User: The target is a nitroreductase family deazaflavin-dependent oxidoreductase: MSDFNDWNSKIIDEFRAKGGKGLAQFGDALLLLHHTGARSGVERVSPLAYFDDGDRLVIVASKGGAPQNPDWFYNLKAHPDTKIEVGTETRAVRAAEIAGDDYEQTWARVTAAMPGFADYQTKTTRRIPLVALHGVE

The starting binder is a nanobody: EVQLVESGGGVVQPGGSLRLSCAASGFKLTNWSMSWVRQAPGKGPEWVSSILVYKNKILYADSVKGRFTISRDNSKNTLYLQMNSLRPEDTALYYCAKELYQDARSEYSSQGTLVTVSS

A model of the two together, with the target as the first chain:
């Protein structure tokens, strides 16, 4: 199998070629997150599953249930104003970690739609963060 | 522990049919998106089909649309690929995969099942 960088590059290319729809392995539930390295300043693009929560999109920092959060979570804390690609649209967004009762309610909706995230939570003691992406106009 | 064991491969003439099975243990199929991937001799892996848990979507590579059907039997925890109108280009080692969300990589079966389409 390809290494991780080659794998991500193939997904990004397919995403852009198909306008974010009908993707291998992901269907229509993928976005491309642009995020800036917290220390390096290097811009990266990561394909992520997302949950459509009405007036916001939600991404999940599960990293497959690994003990540490993915790098993009920390990058978004450092640089919360960024952009995403959804469908054929590039959209300016502000990222915000979901906390409190909102977390509990949103986690319930996310795991009802994508039960594998609940399985990931059983693999780690960290509470898997949820990040809201709010459109900026 | 996650295990995926596939079967149902064989030798078939062009235009023939085969049904592949992938028996899963260590997780519930209903909780995860599942895929078929194939690797032809001397080529890299090629995605074939997926059944997604989110919005219950089924997807096919363009090269197999209309000929292949993915399905699952949740009571047997088993994924299937019905392959009709087989062509020599479908010759490959076929793997099933549990799709992991986001930055996680897929978990593939270890051996694959060989499909050979030849006259």
């Amino acid at each position: 199998m390809s290494d991780f960088n080659d794998w991500n590059s193939k997904i990004i290319d397919e995403f852009r070629a198909k306008g974010g729809k009908g993707l291998a392995q992901f269907g229509d539930a993928l976005l491309l997150l642009h995020h800036t390295g917290a220390r390096s300043g290097v811009e990266r693009v990561s394909p992520l599953a997302y949950f459509d929560d009405g007036d916001r999109l939600v991404i999940v920092a599960s990293k497959g249930g690994a003990p540490q959060n993915p790098d993009w979570f920390y990058n978004l804390k450092a640089h919360p104003d960024t952009k995403i690609e959804v469908g054929t649209e590039t959209r300016a967004v502000r990222a915000a970690e979901i906390a409190g009762d909102d977390y509990e309610q949103t986690w319930a909706r996310v795991t009802a739609a994508m039960p594998g995230f609940a399985d990931y939570q059983t693999k780690t003691t960290r509470r898997i963060p949820l990040v809201a992406l709010h459109g900026v106009e | 522990e996650v295990q995926l064991v596939e079967s149902g491969g064989g030798v078939v003439q062009p235009g023939g049919s085969l049904r592949l099975s992938c028996a899963a243990s260590g997780f519930k199929l209903t909780n995860w998106s599942m895929s078929w991937v194939r690797q032809a001799p001397g080529k890299g892996p090629e995605w074939v089909s997926s059944i997604l848990v989110y919005k219950n979507k089924i997807l096919y590579a363009d090269s197999v649309k209309g000929r292949f059907t993915i399905s699952r039997d949740n009571s047997k925890n088993t994924l299937y690929l019905q392959m009709n109108s087989l062509r020599p280009e479908d010759t490959a080692l076929y793997y099933c995969a549990k799709e992991l969300y986001q930055d996680a990589r897929s978990e593939y079966s270890s051996q694959g099942t060989l499909v050979t389409v030849s006259s």

How does it sit on the target?

Reply: All structures and binding effects here are predictions, with no binder made or tested. Numbering is sequential along each chain, not by an antibody scheme.

The binder's Trp32 and Tyr101 lie against a target helix around Gly116 and Tyr120, while Tyr54 meets a neighbouring hydrophobic patch. Its Trp47, Leu52 and Lys57 follow a target loop from Ala24 to Asp28, and CDR3 reaches the target's Phe4.

User: What does p.Asp103Glu do in the binder's CDR3?

Reply: Asp103 rests against target Phe4. The mutation is predicted to be tolerated, leaving the parent in place. Glutamate only grazes Phe4 and nearby target residues, so its extra length seems to add little.

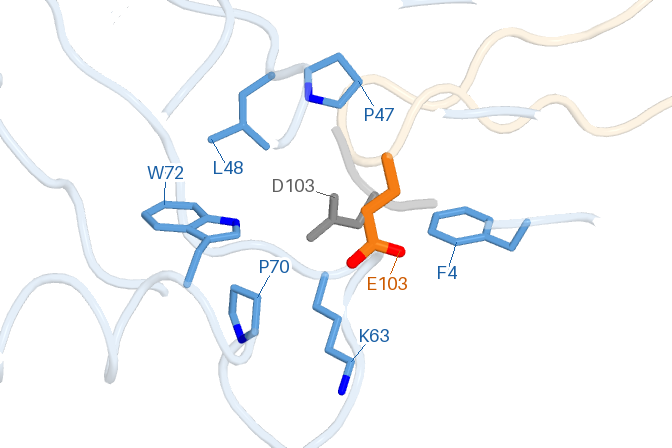
The p.Asp103Glu site, with the old side chain gray, the new one orange and target residues, including Phe4, Pro47 and Lys63, blue. Throughout, dashed lines are the polar contacts of just the one model drawn; only those that persist from model to model count as bonds in the text.

User: And p.Arg105Leu?

Reply: Arg105, in the same loop, also contacts target Phe4. This variant is predicted to be damaging. It has no reliably modelled placement, so contacts cannot explain why.

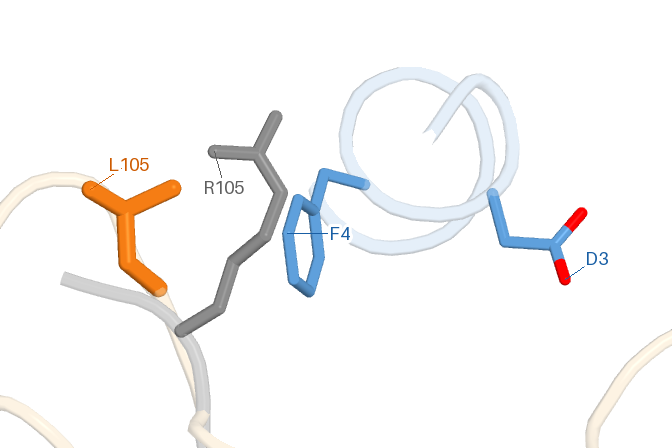
The p.Arg105Leu site beside target Asp3 and Phe4.

User: What about removing a side chain with p.Asp103Gly?

Reply: Giving up the aspartate that meets target Phe4 is predicted to be tolerated, and the parent stays. Glycine makes only faint contacts, including target Phe26 and Pro47, suggesting that the aspartate contributes little.

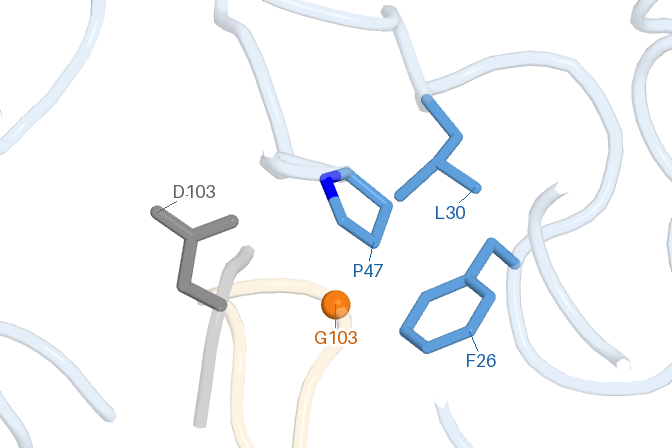
The p.Asp103Gly site near target Phe26, Leu30 and Pro47, with the old binder overlaid on the new pose.

User: How does p.Leu52Ile fare?

Reply: Leu52, in CDR2, leans on target Gln25. The swap is predicted to be strongly advantageous and becomes the parent. Isoleucine reaches both Gln25 and Phe26, and binder Leu59 gains contact with target Gly22, although two CDR3 contacts disappear. Branching closer to the backbone may fit this target loop better.

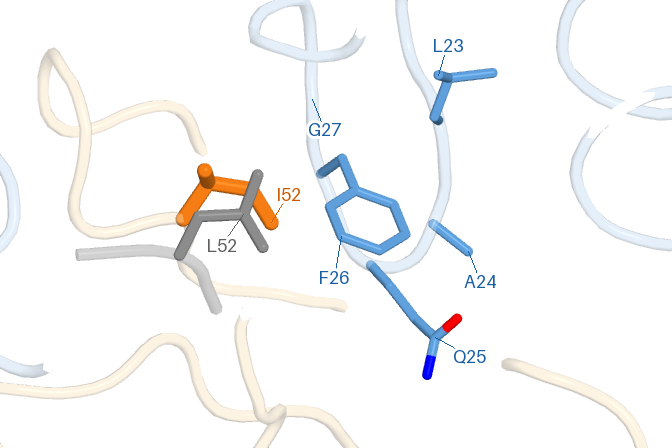
The p.Leu52Ile site along target Leu23 to Gly27.

User: What happens with p.Trp32Asp?

Reply: Trp32, in CDR1, covers target Gly116, Asp119 and Tyr120 and hydrogen-bonds to Asp119. Replacing it is predicted to be damaging. The new carboxylate sits near Asp119, so charge repulsion probably compounds the loss of the large ring.

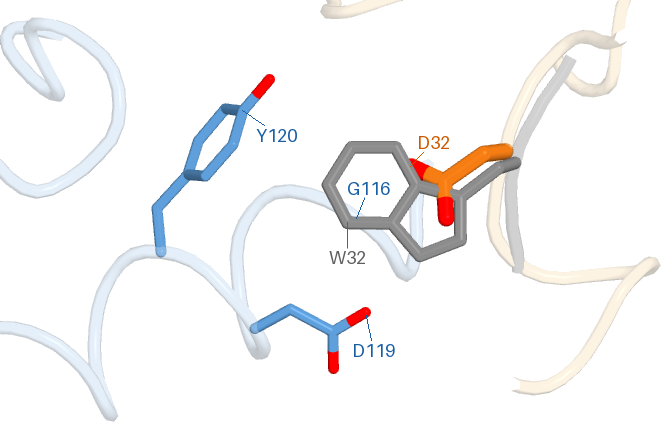
The p.Trp32Asp site facing target Gly116, Asp119 and Tyr120.

User: And p.Leu100Thr?

Reply: Leu100, in CDR3, only brushes target Phe26 and Tyr120. Threonine is predicted to be advantageous and is carried forward with Ile52. It touches those residues just as lightly. Elsewhere, binder Asn31 gains a hydrogen bond to target Asp119, while some contacts with target Gln25 are lost. The benefit may be indirect, as the local contacts do not explain it.

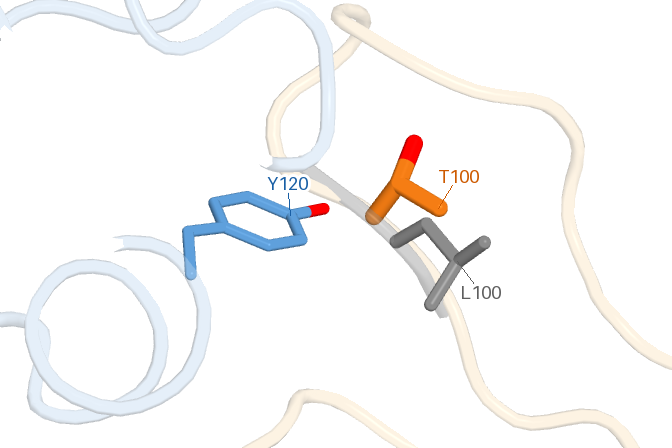
The p.Leu100Thr site near target Tyr120.

User: What about p.Ser35His?

Reply: Ser35, at the edge of CDR1, has no consistent target contact. The prediction is that histidine is damaging. It reaches target Gln25, but the pose shifts, and binder Lys57 and Leu59 lose their packing against target Asp28 and Gly22. The added bulk may displace the binder along that loop.

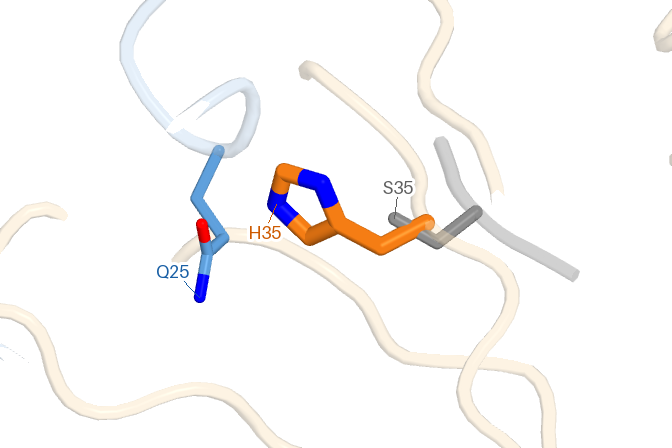
The p.Ser35His site beside target Gln25.

User: How does p.Tyr101Asn compare with the parent?

Reply: Tyr101, in CDR3, nestles among target Met114, Gly116, Phe117 and Tyr120, hydrogen-bonding to the Gly116 backbone. This mutation is predicted to be damaging. Asparagine retains Phe117 and Tyr120, with a backbone hydrogen bond to the latter, but a small polar side chain probably suits this hydrophobic surface poorly.

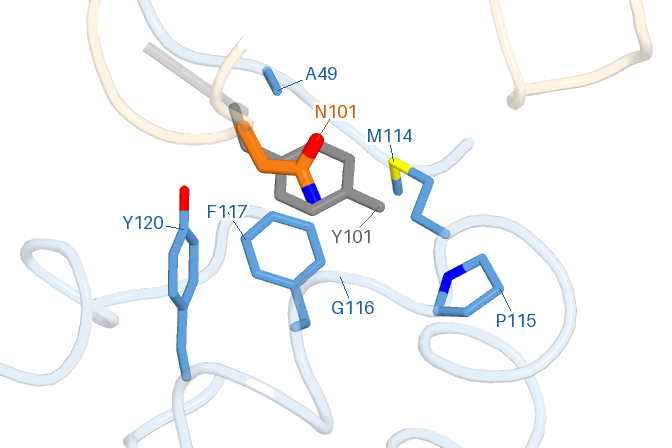
The p.Tyr101Asn site among target Met114, Gly116, Phe117 and Tyr120.

User: What does p.Tyr54Asn do?

Reply: Tyr54, in CDR2, contacts target Ala29, Phe51, Ala113 and Met114 and hydrogen-bonds to the Asp52 backbone. Asparagine here is predicted to be severely damaging. It scarcely reaches the patch, and binder Ile52, Lys57 and Leu59 also lose contacts. The ring likely anchors this whole stretch.

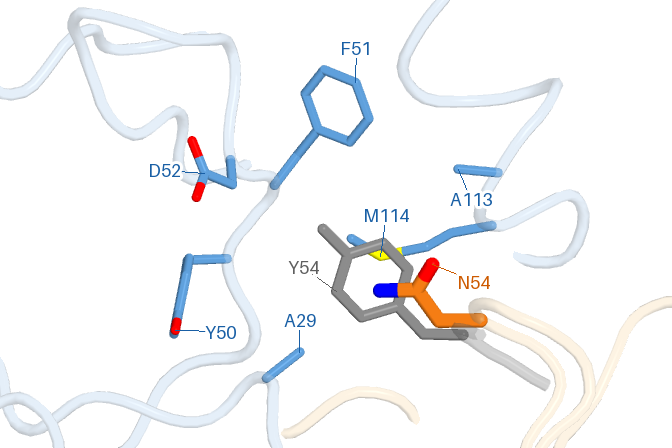
The p.Tyr54Asn site with target Ala29, Phe51, Asp52, Ala113 and Met114.

User: And the combination p.Ser35Gly/p.Leu59Ile/p.Asp103Ser?

Reply: In the parent, Ser35 has no steady partner, Leu59 touches target Gly22, and Asp103 now hydrogen-bonds to target Ser62 and contacts Lys63. Together the mutations are predicted to be damaging. In a shifted pose, Gly35 remains unengaged, Ile59 meets target Gly22 and Ala24, and Ser103 forms a backbone-to-backbone hydrogen bond with target Pro47. No single mutation can be blamed.

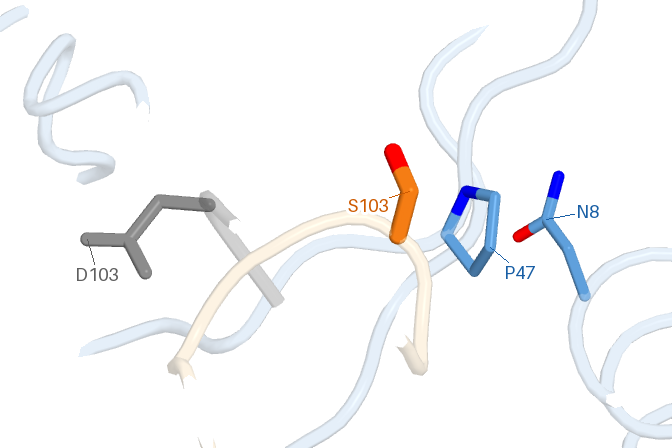
The p.Asp103Ser site near target Asn8 and Pro47, with the old binder overlaid on the new pose.

User: What about p.Leu59Ile alone?

Reply: Leu59, just past the CDR2 loop, lies against target Gly22. Alone, the change is predicted to be tolerated, and the parent is unchanged. Isoleucine skims target Leu23, Gln25 and Gly27. The previous penalty therefore probably comes from the other mutations or their combination.

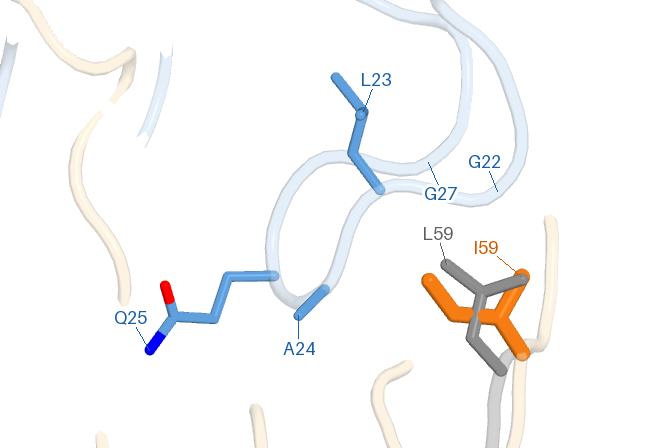
The p.Leu59Ile site along target Gly22, Leu23, Gln25 and Gly27.

User: How does p.Trp32Tyr fare?

Reply: Trp32 spans target Gly116, Asp119 and Tyr120, with a hydrogen bond to Asp119. Tyrosine is predicted to be damaging. It keeps all these interactions, so the contacts offer no clear explanation, though the larger indole may cover the helix better.

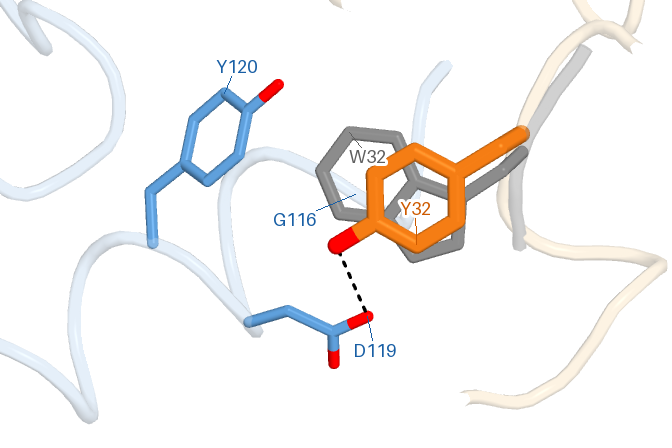
The p.Trp32Tyr site facing target Gly116, Asp119 and Tyr120.

User: And p.Tyr101Leu?

Reply: Tyr101 contacts target Met114, Gly116, Phe117 and Tyr120. Leucine is predicted to be tolerated, without displacing the parent. It keeps all but Met114 and makes a backbone hydrogen bond to Tyr120. Set beside the asparagine result, this suggests that hydrophobic bulk matters more here than aromaticity.

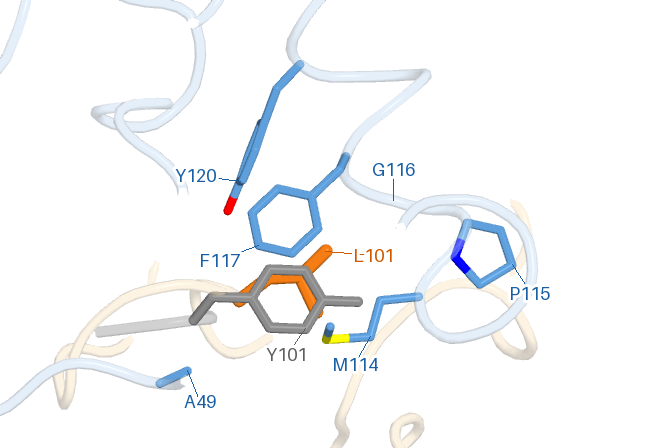
The p.Tyr101Leu site among target Met114, Gly116, Phe117 and Tyr120.

User: What happens with p.Asn31His/p.Tyr101Leu/p.Asp103Asn?

Reply: Asn31, in CDR1, touches target Pro115 and hydrogen-bonds to Asp119 and the Gly116 backbone. Tyr101 occupies the patch around target Phe117, and Asp103 engages target Ser62 and Lys63. The combination is predicted to be advantageous and becomes the parent.

His31 keeps the old interactions and adds packing against Asp119. Leu101 covers the same target residues as tyrosine, while Asn103 hydrogen-bonds to target Asn8 and contacts Pro47. Binder Ala104 also gains a backbone hydrogen bond to target Gln25. Since Leu101 alone is neutral, the gain probably involves His31, Asn103 or their interplay with it.

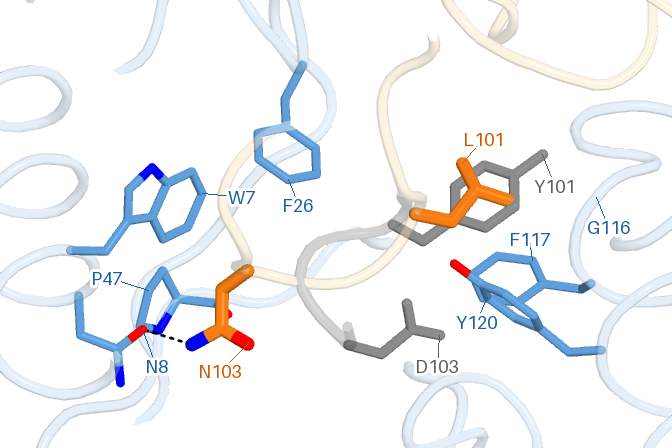
The p.Tyr101Leu/p.Asp103Asn sites with target Asn8, Pro47, Phe117 and Tyr120.

User: What about p.Arg105Ile?

Reply: Arg105 now lies against target Trp7. The substitution is predicted to be damaging. Isoleucine finds no lasting contact, and, like leucine, it may lack the reach or positive charge that suits this aromatic part of the target.

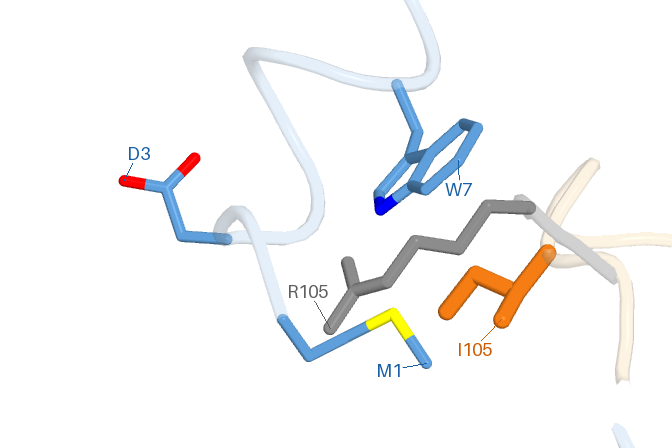
The p.Arg105Ile site near target Met1, Asp3 and Trp7.

User: And p.Val53Arg/p.Leu101Arg/p.Asn103Tyr?

Reply: Val53, in CDR2, lightly touches target Ala113 to Pro115, Leu101 covers the patch around target Phe117, and Asn103 meets target Asn8 and Pro47. This variant is predicted to be severely damaging. Its placement is too uncertain to assign contacts. Putting charges beside hydrophobic surface is a plausible cause, but the mutations cannot be separated.

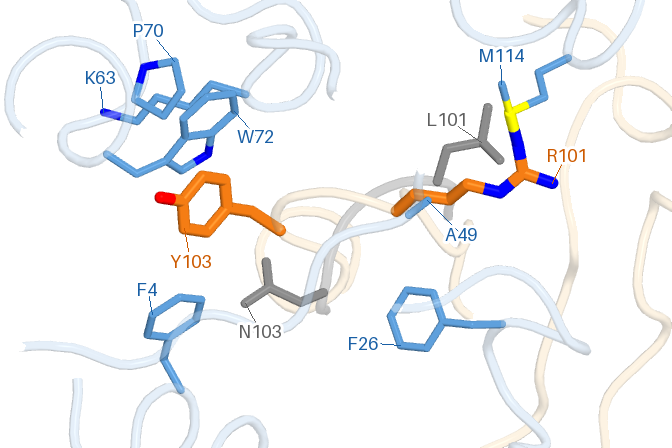
The p.Leu101Arg/p.Asn103Tyr sites with target Phe4, Phe26, Lys63 and Met114.

User: Which design ranks highest overall?

Reply: It is p.Asn31His/p.Leu52Ile/p.Leu100Thr/p.Tyr101Leu/p.Asp103Asn, which has a confidently modelled interface and is predicted to be strongly advantageous over the start: EVQLVESGGGVVQPGGSLRLSCAASGFKLTHWSMSWVRQAPGKGPEWVSSIIVYKNKILYADSVKGRFTISRDNSKNTLYLQMNSLRPEDTALYYCAKETLQNARSEYSSQGTLVTVSS

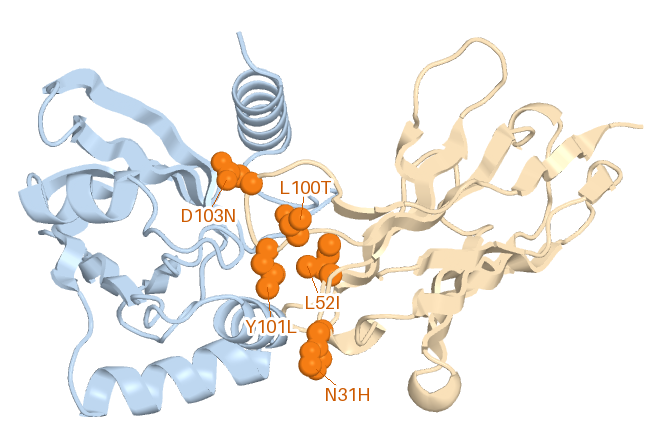
The whole complex, with the target pale blue, the binder pale orange and side chains that differ from the start as orange spheres.

User: What does this target want from a binder?

Reply: The predictions favor two aromatic anchors on the binder: Trp32 against the target's Gly116 to Tyr120 helix, and Tyr54 in the patch around target Phe51. They also favor beta-branched Ile52 against target Gln25 and Phe26, a hydrophobic leucine or tyrosine at binder position 101, and a long, charged Arg105 near target Trp7. Threonine is preferred to leucine at binder position 100, and His31 and Asn103 are supported only together with Leu101. Positions 59 and 103 allow some variation.

The predictions disfavor shrinking either anchor, placing an acid beside target Asp119, a bulky histidine at binder position 35, a small polar residue at 101 and aliphatic replacements at 105.